Edits to a minibinder against the chaperone NapD

The target is the chaperone NapD from Coriobacteriia.

Target sequence: MSDENLSMNDEPVVISSLVVETVSGKTAAVAADLAAREGVEVHETQGHKLVVTIEAATTGASHAVASGFAAVPGVTGVNLVYCNFEDEFAGR

Starting binder sequence: SVRIIYREDDAKNKKEALVLDGKGRVRVRIELRRIGKDRYRITAYDENGNVLREQEFEAKTERERAYVEYMFRFNADMYALILAAQQ

This is the structural model for those sequences.
Amino acid sequence: MSDENLSMNDEPVVISSLVVETVSGKTAAVAADLAAREGVEVHETQGHKLVVTIEAATTGASHAVASGFAAVPGVTGVNLVYCNFEDEFAGR
Amino acid sequence: SVRIIYREDDAKNKKEALVLDGKGRVRVRIELRRIGKDRYRITAYDENGNVLREQEFEAKTERERAYVEYMFRFNADMYALILAAQQ
């Protein structure tokens, strides 16, 4: 990526919405872990599942953040349910 | 080692991703199915056949259908990473 677009990289251009599945009894601990991560918000708990968003500069960065959830004790699934990468530079 | 096998059954409008552990046991099965006009369902099952996650999508264009395919493969990759981390 050329550096001439650095100001564009400061904007949250990729918003990914995920459902993170957890082992029963570990949902709160997982929520706390994820909520502490840069660019990550936990919006809702539905039983053993968390609705999570990732704000990242690129789709690759978003994927890397999501991949990190796989190592969190108690995570049993990380499911992408929306991502605005198709619009590239259009986000919310 | 953990790996993913992809299968397609066009007659049933279905694609599957099978997440296998190092012994070749299917630990998660993810299914992408066309369930109606412009409607698709992604369902993940554990090794006992219990539904882990299910979501339906509307996809009217080739671009939107490619996006549903991307989500299907993304979810399979994540289950494989999770399984690998549990070694």

All structures and binding effects here come from computation, and only experiments could confirm them.

What does L52F/Y70F do to the starting binder, our first template? The mutant ranks worse, so the template stays. Binder strand residue L52 makes a backbone hydrogen bond to target K49, whereas F52 only grazes target E21. On the binder helix, removing the hydroxyl of Y70 keeps the contact with target L80 but trades target F85 for T59. Either change could be responsible.

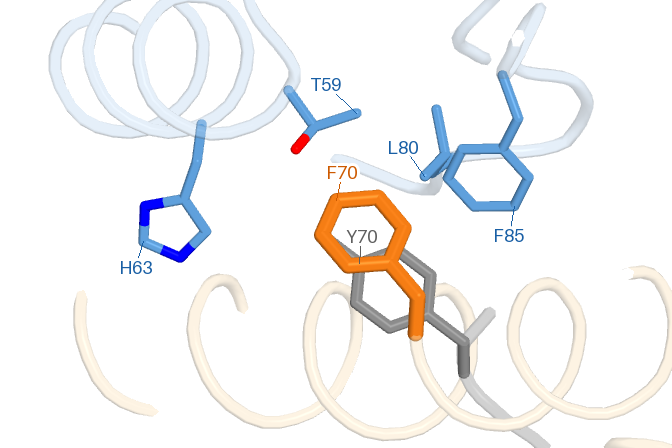
Y70F, with the old side chain in gray, the new one in orange, and target T59, H63, L80 and F85 in blue. In every panel, a dashed line is a polar contact in that particular model; the description keeps to bonds found in a majority of the models.

How does Y79H/L81R, farther along the helix, fare? It brings a predicted gain and becomes the template. Binder R81 rests against target S67 as leucine did, and adds a hydrogen bond to it. Binder H79, however, gives up tyrosine's hydrogen bonds to target E21 and N79. Arginine seems the likelier benefit, though neither edit is tested alone.

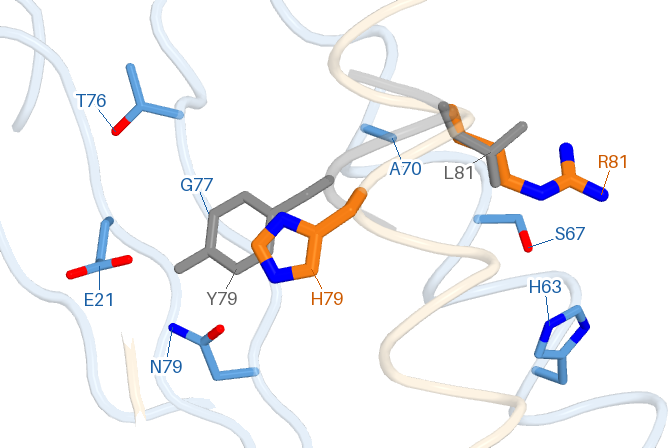
Y79H and L81R beside target E21, S67, G77 and N79.

What about N13G/R53T, in the binder's strands? Computed binding goes down. Position 13 has no lasting target contact in either form. Binder R53 lies against target N79, which the shorter threonine scarcely reaches, so length may matter here.

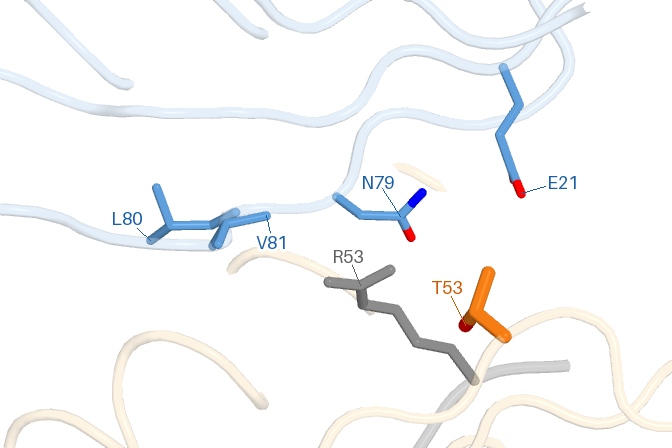
R53T near target E21, N79, L80 and V81.

Where does Y67M/H79Y land? It ranks better, and both edits carry forward. The restored binder Y79 settles against target G77, where histidine had no stable contact. Binder M67 still meets target F85 but loses tyrosine's hydrogen bond to the backbone of target C83. Binder R53 and Q55 also pick up target V19 and V81, respectively, so the benefit may be spread across the interface.

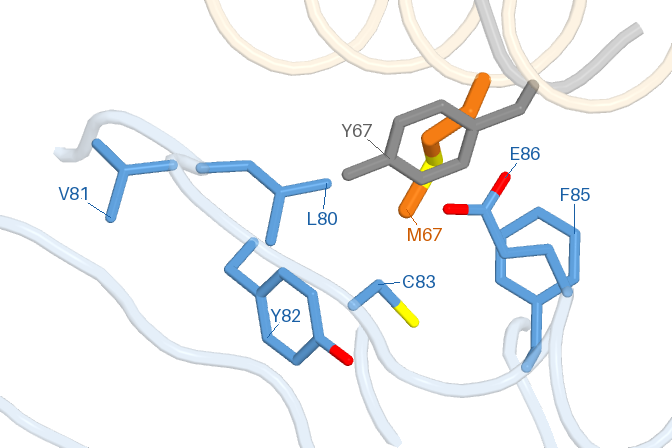
Y67M beside target Y82, C83, F85 and E86.

What follows when A66R/D77R puts arginines on the helix? The predicted loss is large. Position 66 stays clear of the target, but binder D77 had a hydrogen bond to target H63 that arginine does not replace. Neighbouring binder M78 also loses target H63 and A66. A short, acidic acceptor probably suits this histidine better than a long, positive side chain.

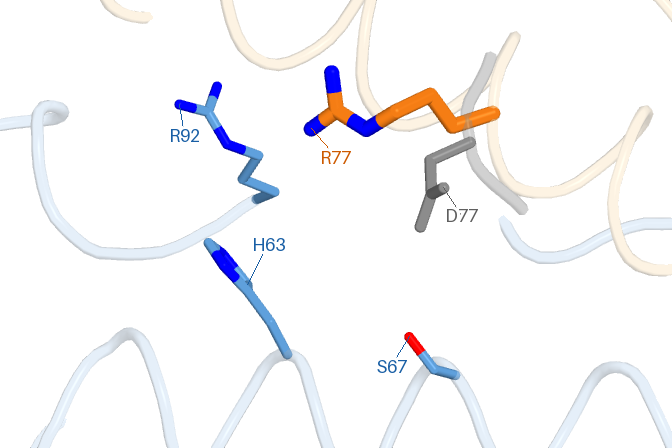
D77R with target H63, S67 and R92.

And N75M/D77S? The modelled interaction gets weaker. The amide of binder N75 hydrogen-bonds to the backbone of target L80, while methionine lacks that group and finds no steady partner. Binder S77 only brushes target H63. Both edits remove polar contacts, which plausibly explains the result.

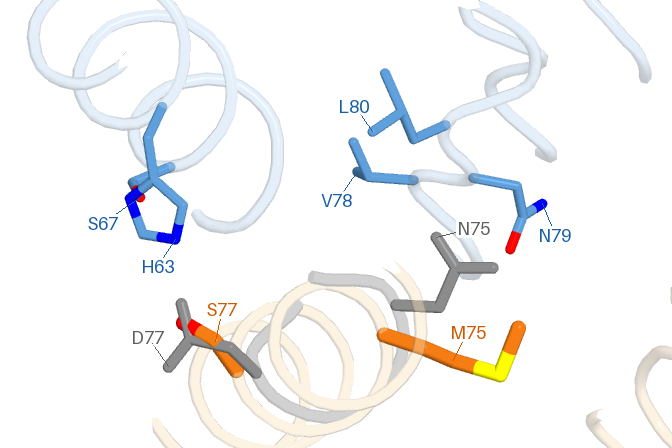
N75M and D77S near target H63, N79 and L80.

How do the leucines of M78L/Y79L compare with the template? They rank far worse. Binder M78 fits among target H63, A66, S67 and V78, but leucine retains only V78. Binder L79 loses tyrosine's contact with target G77. Hydrophobicity alone seems insufficient, and methionine's flexible, unbranched chain may be what spans the target's helix and strand.

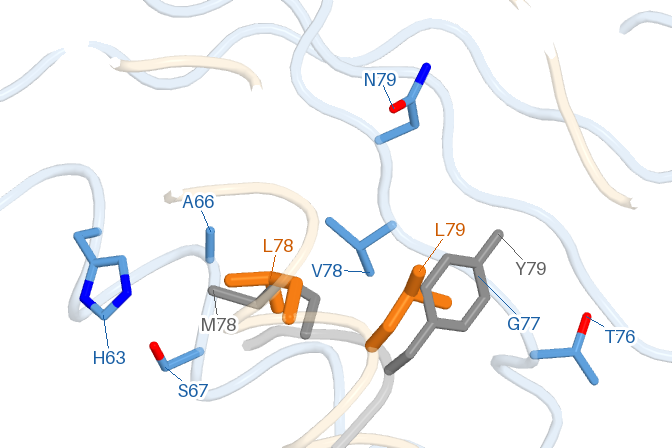
M78L and Y79L with target H63, A66, S67, G77 and V78.

What is the effect of R81I/I82V? Computed binding falls sharply. Binder I81 adds contact with target A70 but cannot make arginine's hydrogen bond to target S67. Binder I82 nestles against target A70, V75, T76 and G77, and valine, a carbon smaller, lets go of V75 and G77. A less well filled site may account for part of the drop.

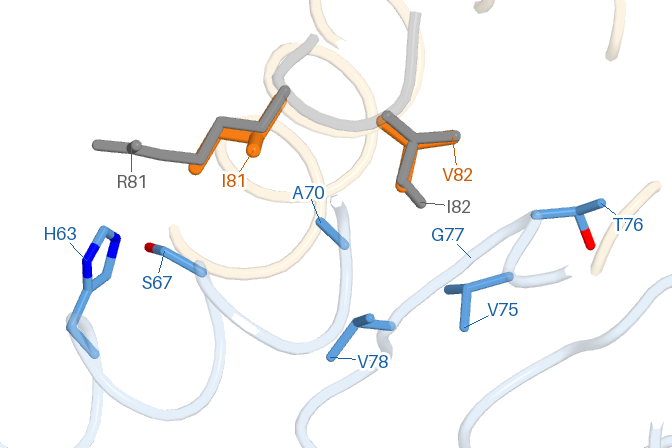
R81I and I82V beside target S67, A70, V75, T76 and G77.

Which way does R53M/M67N move things? It is predicted to boost binding, and becomes the template. Binder M53 keeps arginine's contacts with target V19 and N79 without holding a positive charge near target K49. Binder N67 still touches target F85 and adds a hydrogen bond to target E88. Relieved repulsion and the new bond could both contribute, even as binder R81 loses its hydrogen bond to target S67.

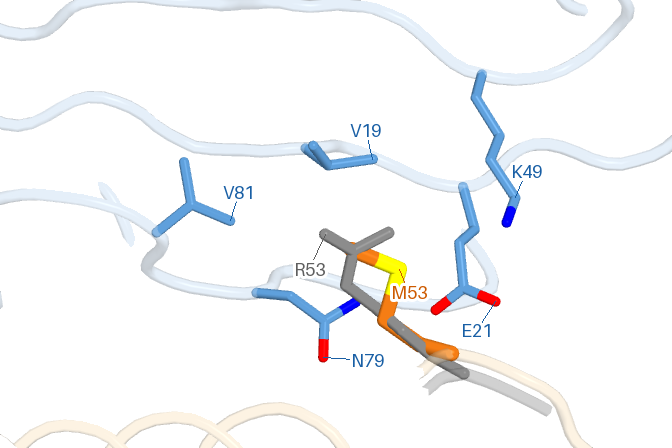
R53M among target V19, E21, K49 and N79.

What happens with Q55P/N67M? The ranking is essentially unchanged, and the template stays. In the binder strand, P55 keeps target V81 but drops glutamine's hydrogen bond to the backbone of target L80. Binder M67 gives up the bond to target E88. New contacts may compensate, since binder M53 and Y79 both come to lie against target E21.

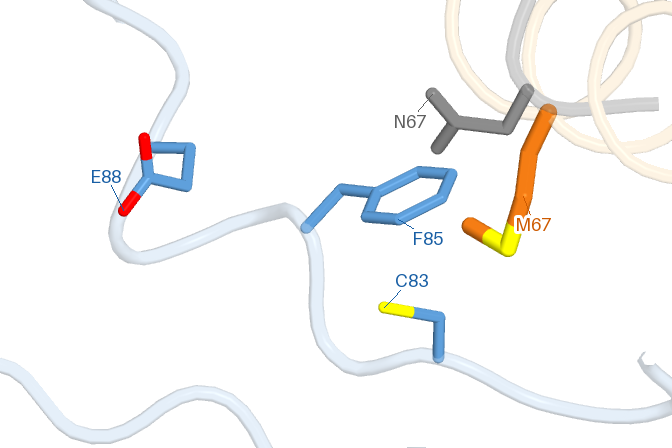
N67M with target C83, F85 and E88.

What should we expect from F74A/Y79F? This mutant ranks far worse. It cannot be placed reliably on the target, so only the old contacts can guide us. Binder F74 sat among target L18, H63, A66 and L80, a largely hydrophobic pocket that alanine is presumably too small to fill. Binder F79 also lacks the hydroxyl that bonded to target E21 and N79.

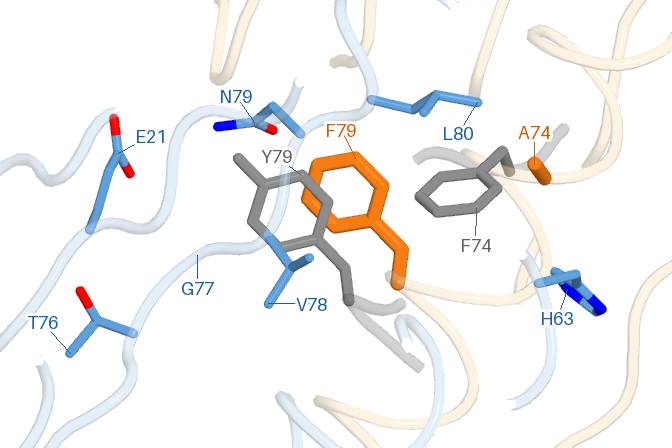
F74A and Y79F with target E21, H63, N79 and L80.

How does the interface respond to Y70L/M71W? The modelled interaction gets much weaker. Binder Y70 covered target T59, L80 and F85, and leucine holds none of them. Binder W71 keeps methionine's partners, target L80, Y82 and F85, and adds C83, but binder M53, N75 and Y79 each lose a contact. The bulky ring may shift the binder, compounding the loss at 70.

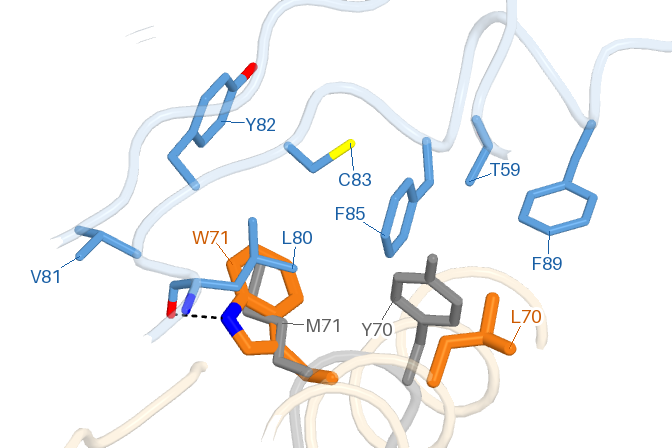
Y70L and M71W beside target T59, L80, Y82, C83 and F85.

What do the charges of L52K/R81E do? Computed binding holds about level, and the edits are not kept. Binder K52 forms a salt bridge with target E21 and a backbone hydrogen bond to target K49, both barely reached by leucine. Binder E81 touches target S67, as arginine did, and hydrogen-bonds to it. The lost bond between binder D77 and target H63 may offset these additions.

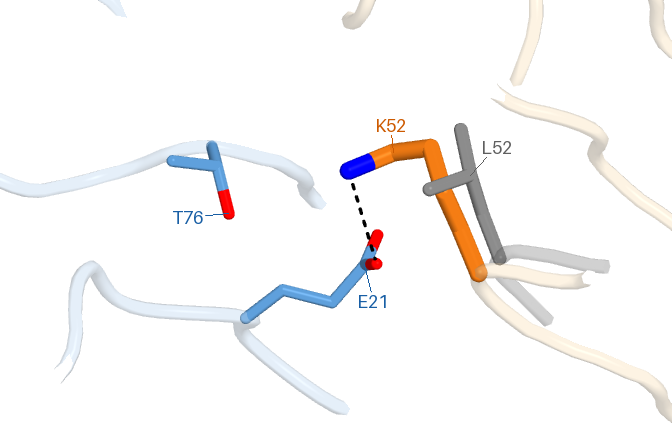
L52K near target E21 and T76.

How about R63H/Y79A? It is predicted to diminish binding. Binder position 63 goes from skimming target E88 to resting on target F85. Alanine at binder position 79, however, loses tyrosine's contacts with target E21, G77 and N79, which probably outweighs that addition.

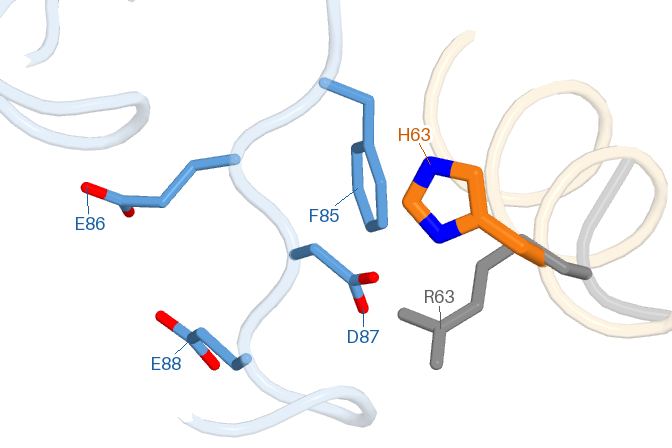
The binder's R63H beside target F85, E86, D87 and E88.

Where does F74R/M78I rank? Far below the template. No trustworthy bound arrangement emerges, so the new contacts are unknown. Binder F74 and M78 shared target H63 and A66 as partners. Burying arginine's charge there would likely be costly, and branched isoleucine may fit poorly where methionine lay.

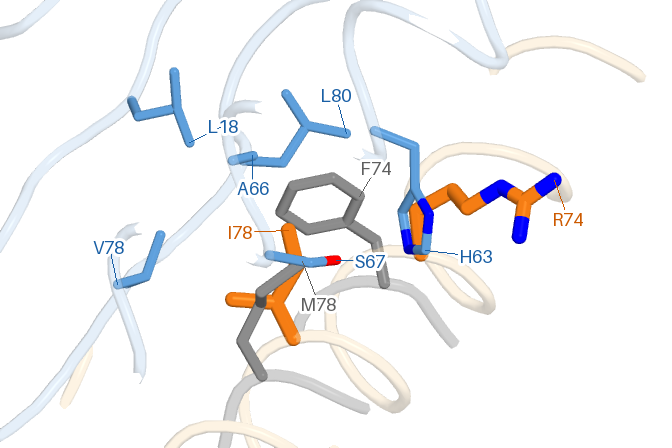
F74R and M78I with target L18, H63, A66, V78 and L80.

What comes of Y70Q/F74L? The result is a large predicted loss. Binder Q70 keeps target F85 but loses T59 and L80, while binder L74 keeps target H63 but loses L18, A66 and L80. The aromatic rings appear to cover this surface in a way the smaller side chains cannot.

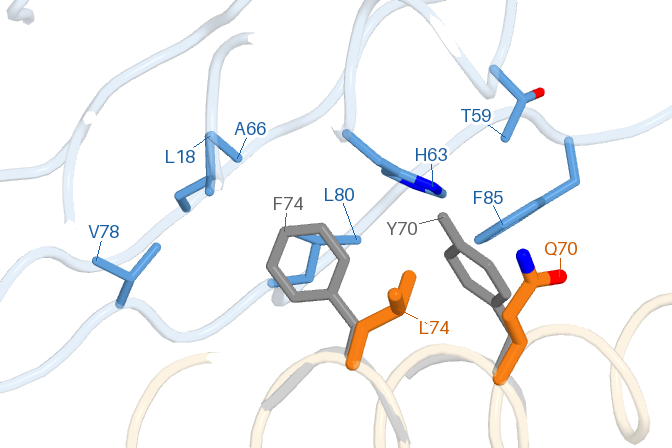
Y70Q and F74L among target L18, T59, H63, A66, L80 and F85.

How does Y79R/I82E turn out? Computed binding goes down steeply. Binder R79 turns tyrosine's hydrogen bond with target E21 into a salt bridge, and binder E82 bonds to the backbone of target V78, so the new polar contacts do not explain the fall. Glutamate does lose isoleucine's contacts with target V75 and T76, and stripping water from the new charges may cost more than their bonds repay.

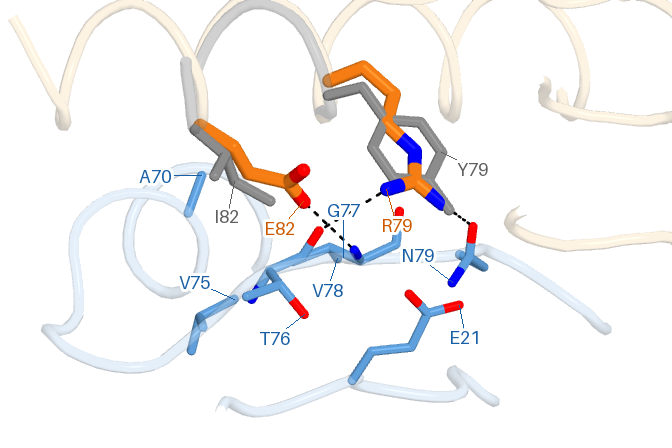
Y79R and I82E near target E21, V75, T76, V78 and N79.

What does N67M/N75M give? It ranks worse. Binder M67 exchanges the hydrogen bond to target E88 for contact with target C83, and binder M75 loses the bond to the backbone of target L80. N67M appeared earlier in a neutral mutant, whereas both mutants carrying N75M rank worse, so position 75 is the likelier cause.

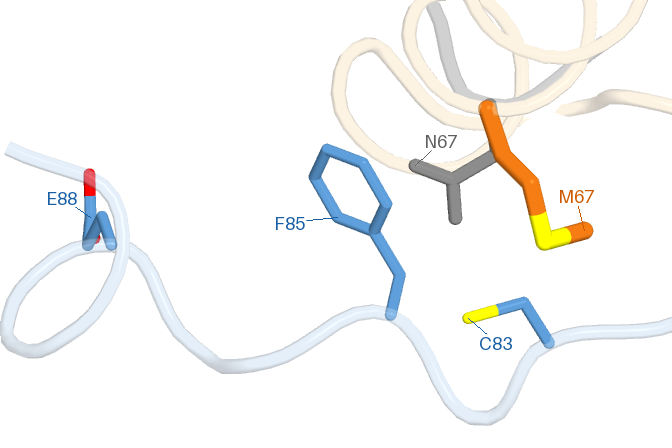
N67M beside target C83, F85 and E88.

The best design overall is therefore the template produced by R53M/M67N. It differs from the start by R53M/Y67N/L81R, ranks far better, and has a confidently predicted interface.

Final binder sequence: SVRIIYREDDAKNKKEALVLDGKGRVRVRIELRRIGKDRYRITAYDENGNVLMEQEFEAKTERERANVEYMFRFNADMYARILAAQQ

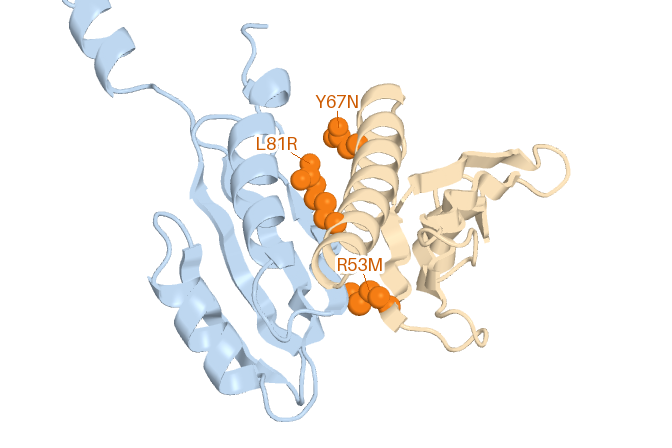
The final complex, with the target in pale blue, the binder in pale orange, and side chains that differ from the start as orange spheres.

So what does NapD want from a binder? The predictions favor a helix with a closely fitted hydrophobic face: aromatic Y70 and F74 with M71 around target L80, flexible M78 between the target's helix and strand, and I82 against target A70 and V75. They also favor specific polar partners, with binder N75 bonding to the backbone of target L80, binder D77 to target H63, and binder Y79 to target E21 and N79. On the binder strand, a long, uncharged residue at 53 appears to suit target V19 and nearby K49. Binder positions 67 and 81 seem more tolerant, with asparagine and arginine in the best design.

Because the edits come in pairs, these preferences for single positions remain inferences. The predictions argue against shrinking the hydrophobic face, putting a charge at 74 or 82, or giving up the hydrogen bonds at 75 and 77, and an added salt bridge is no assurance of better computed binding.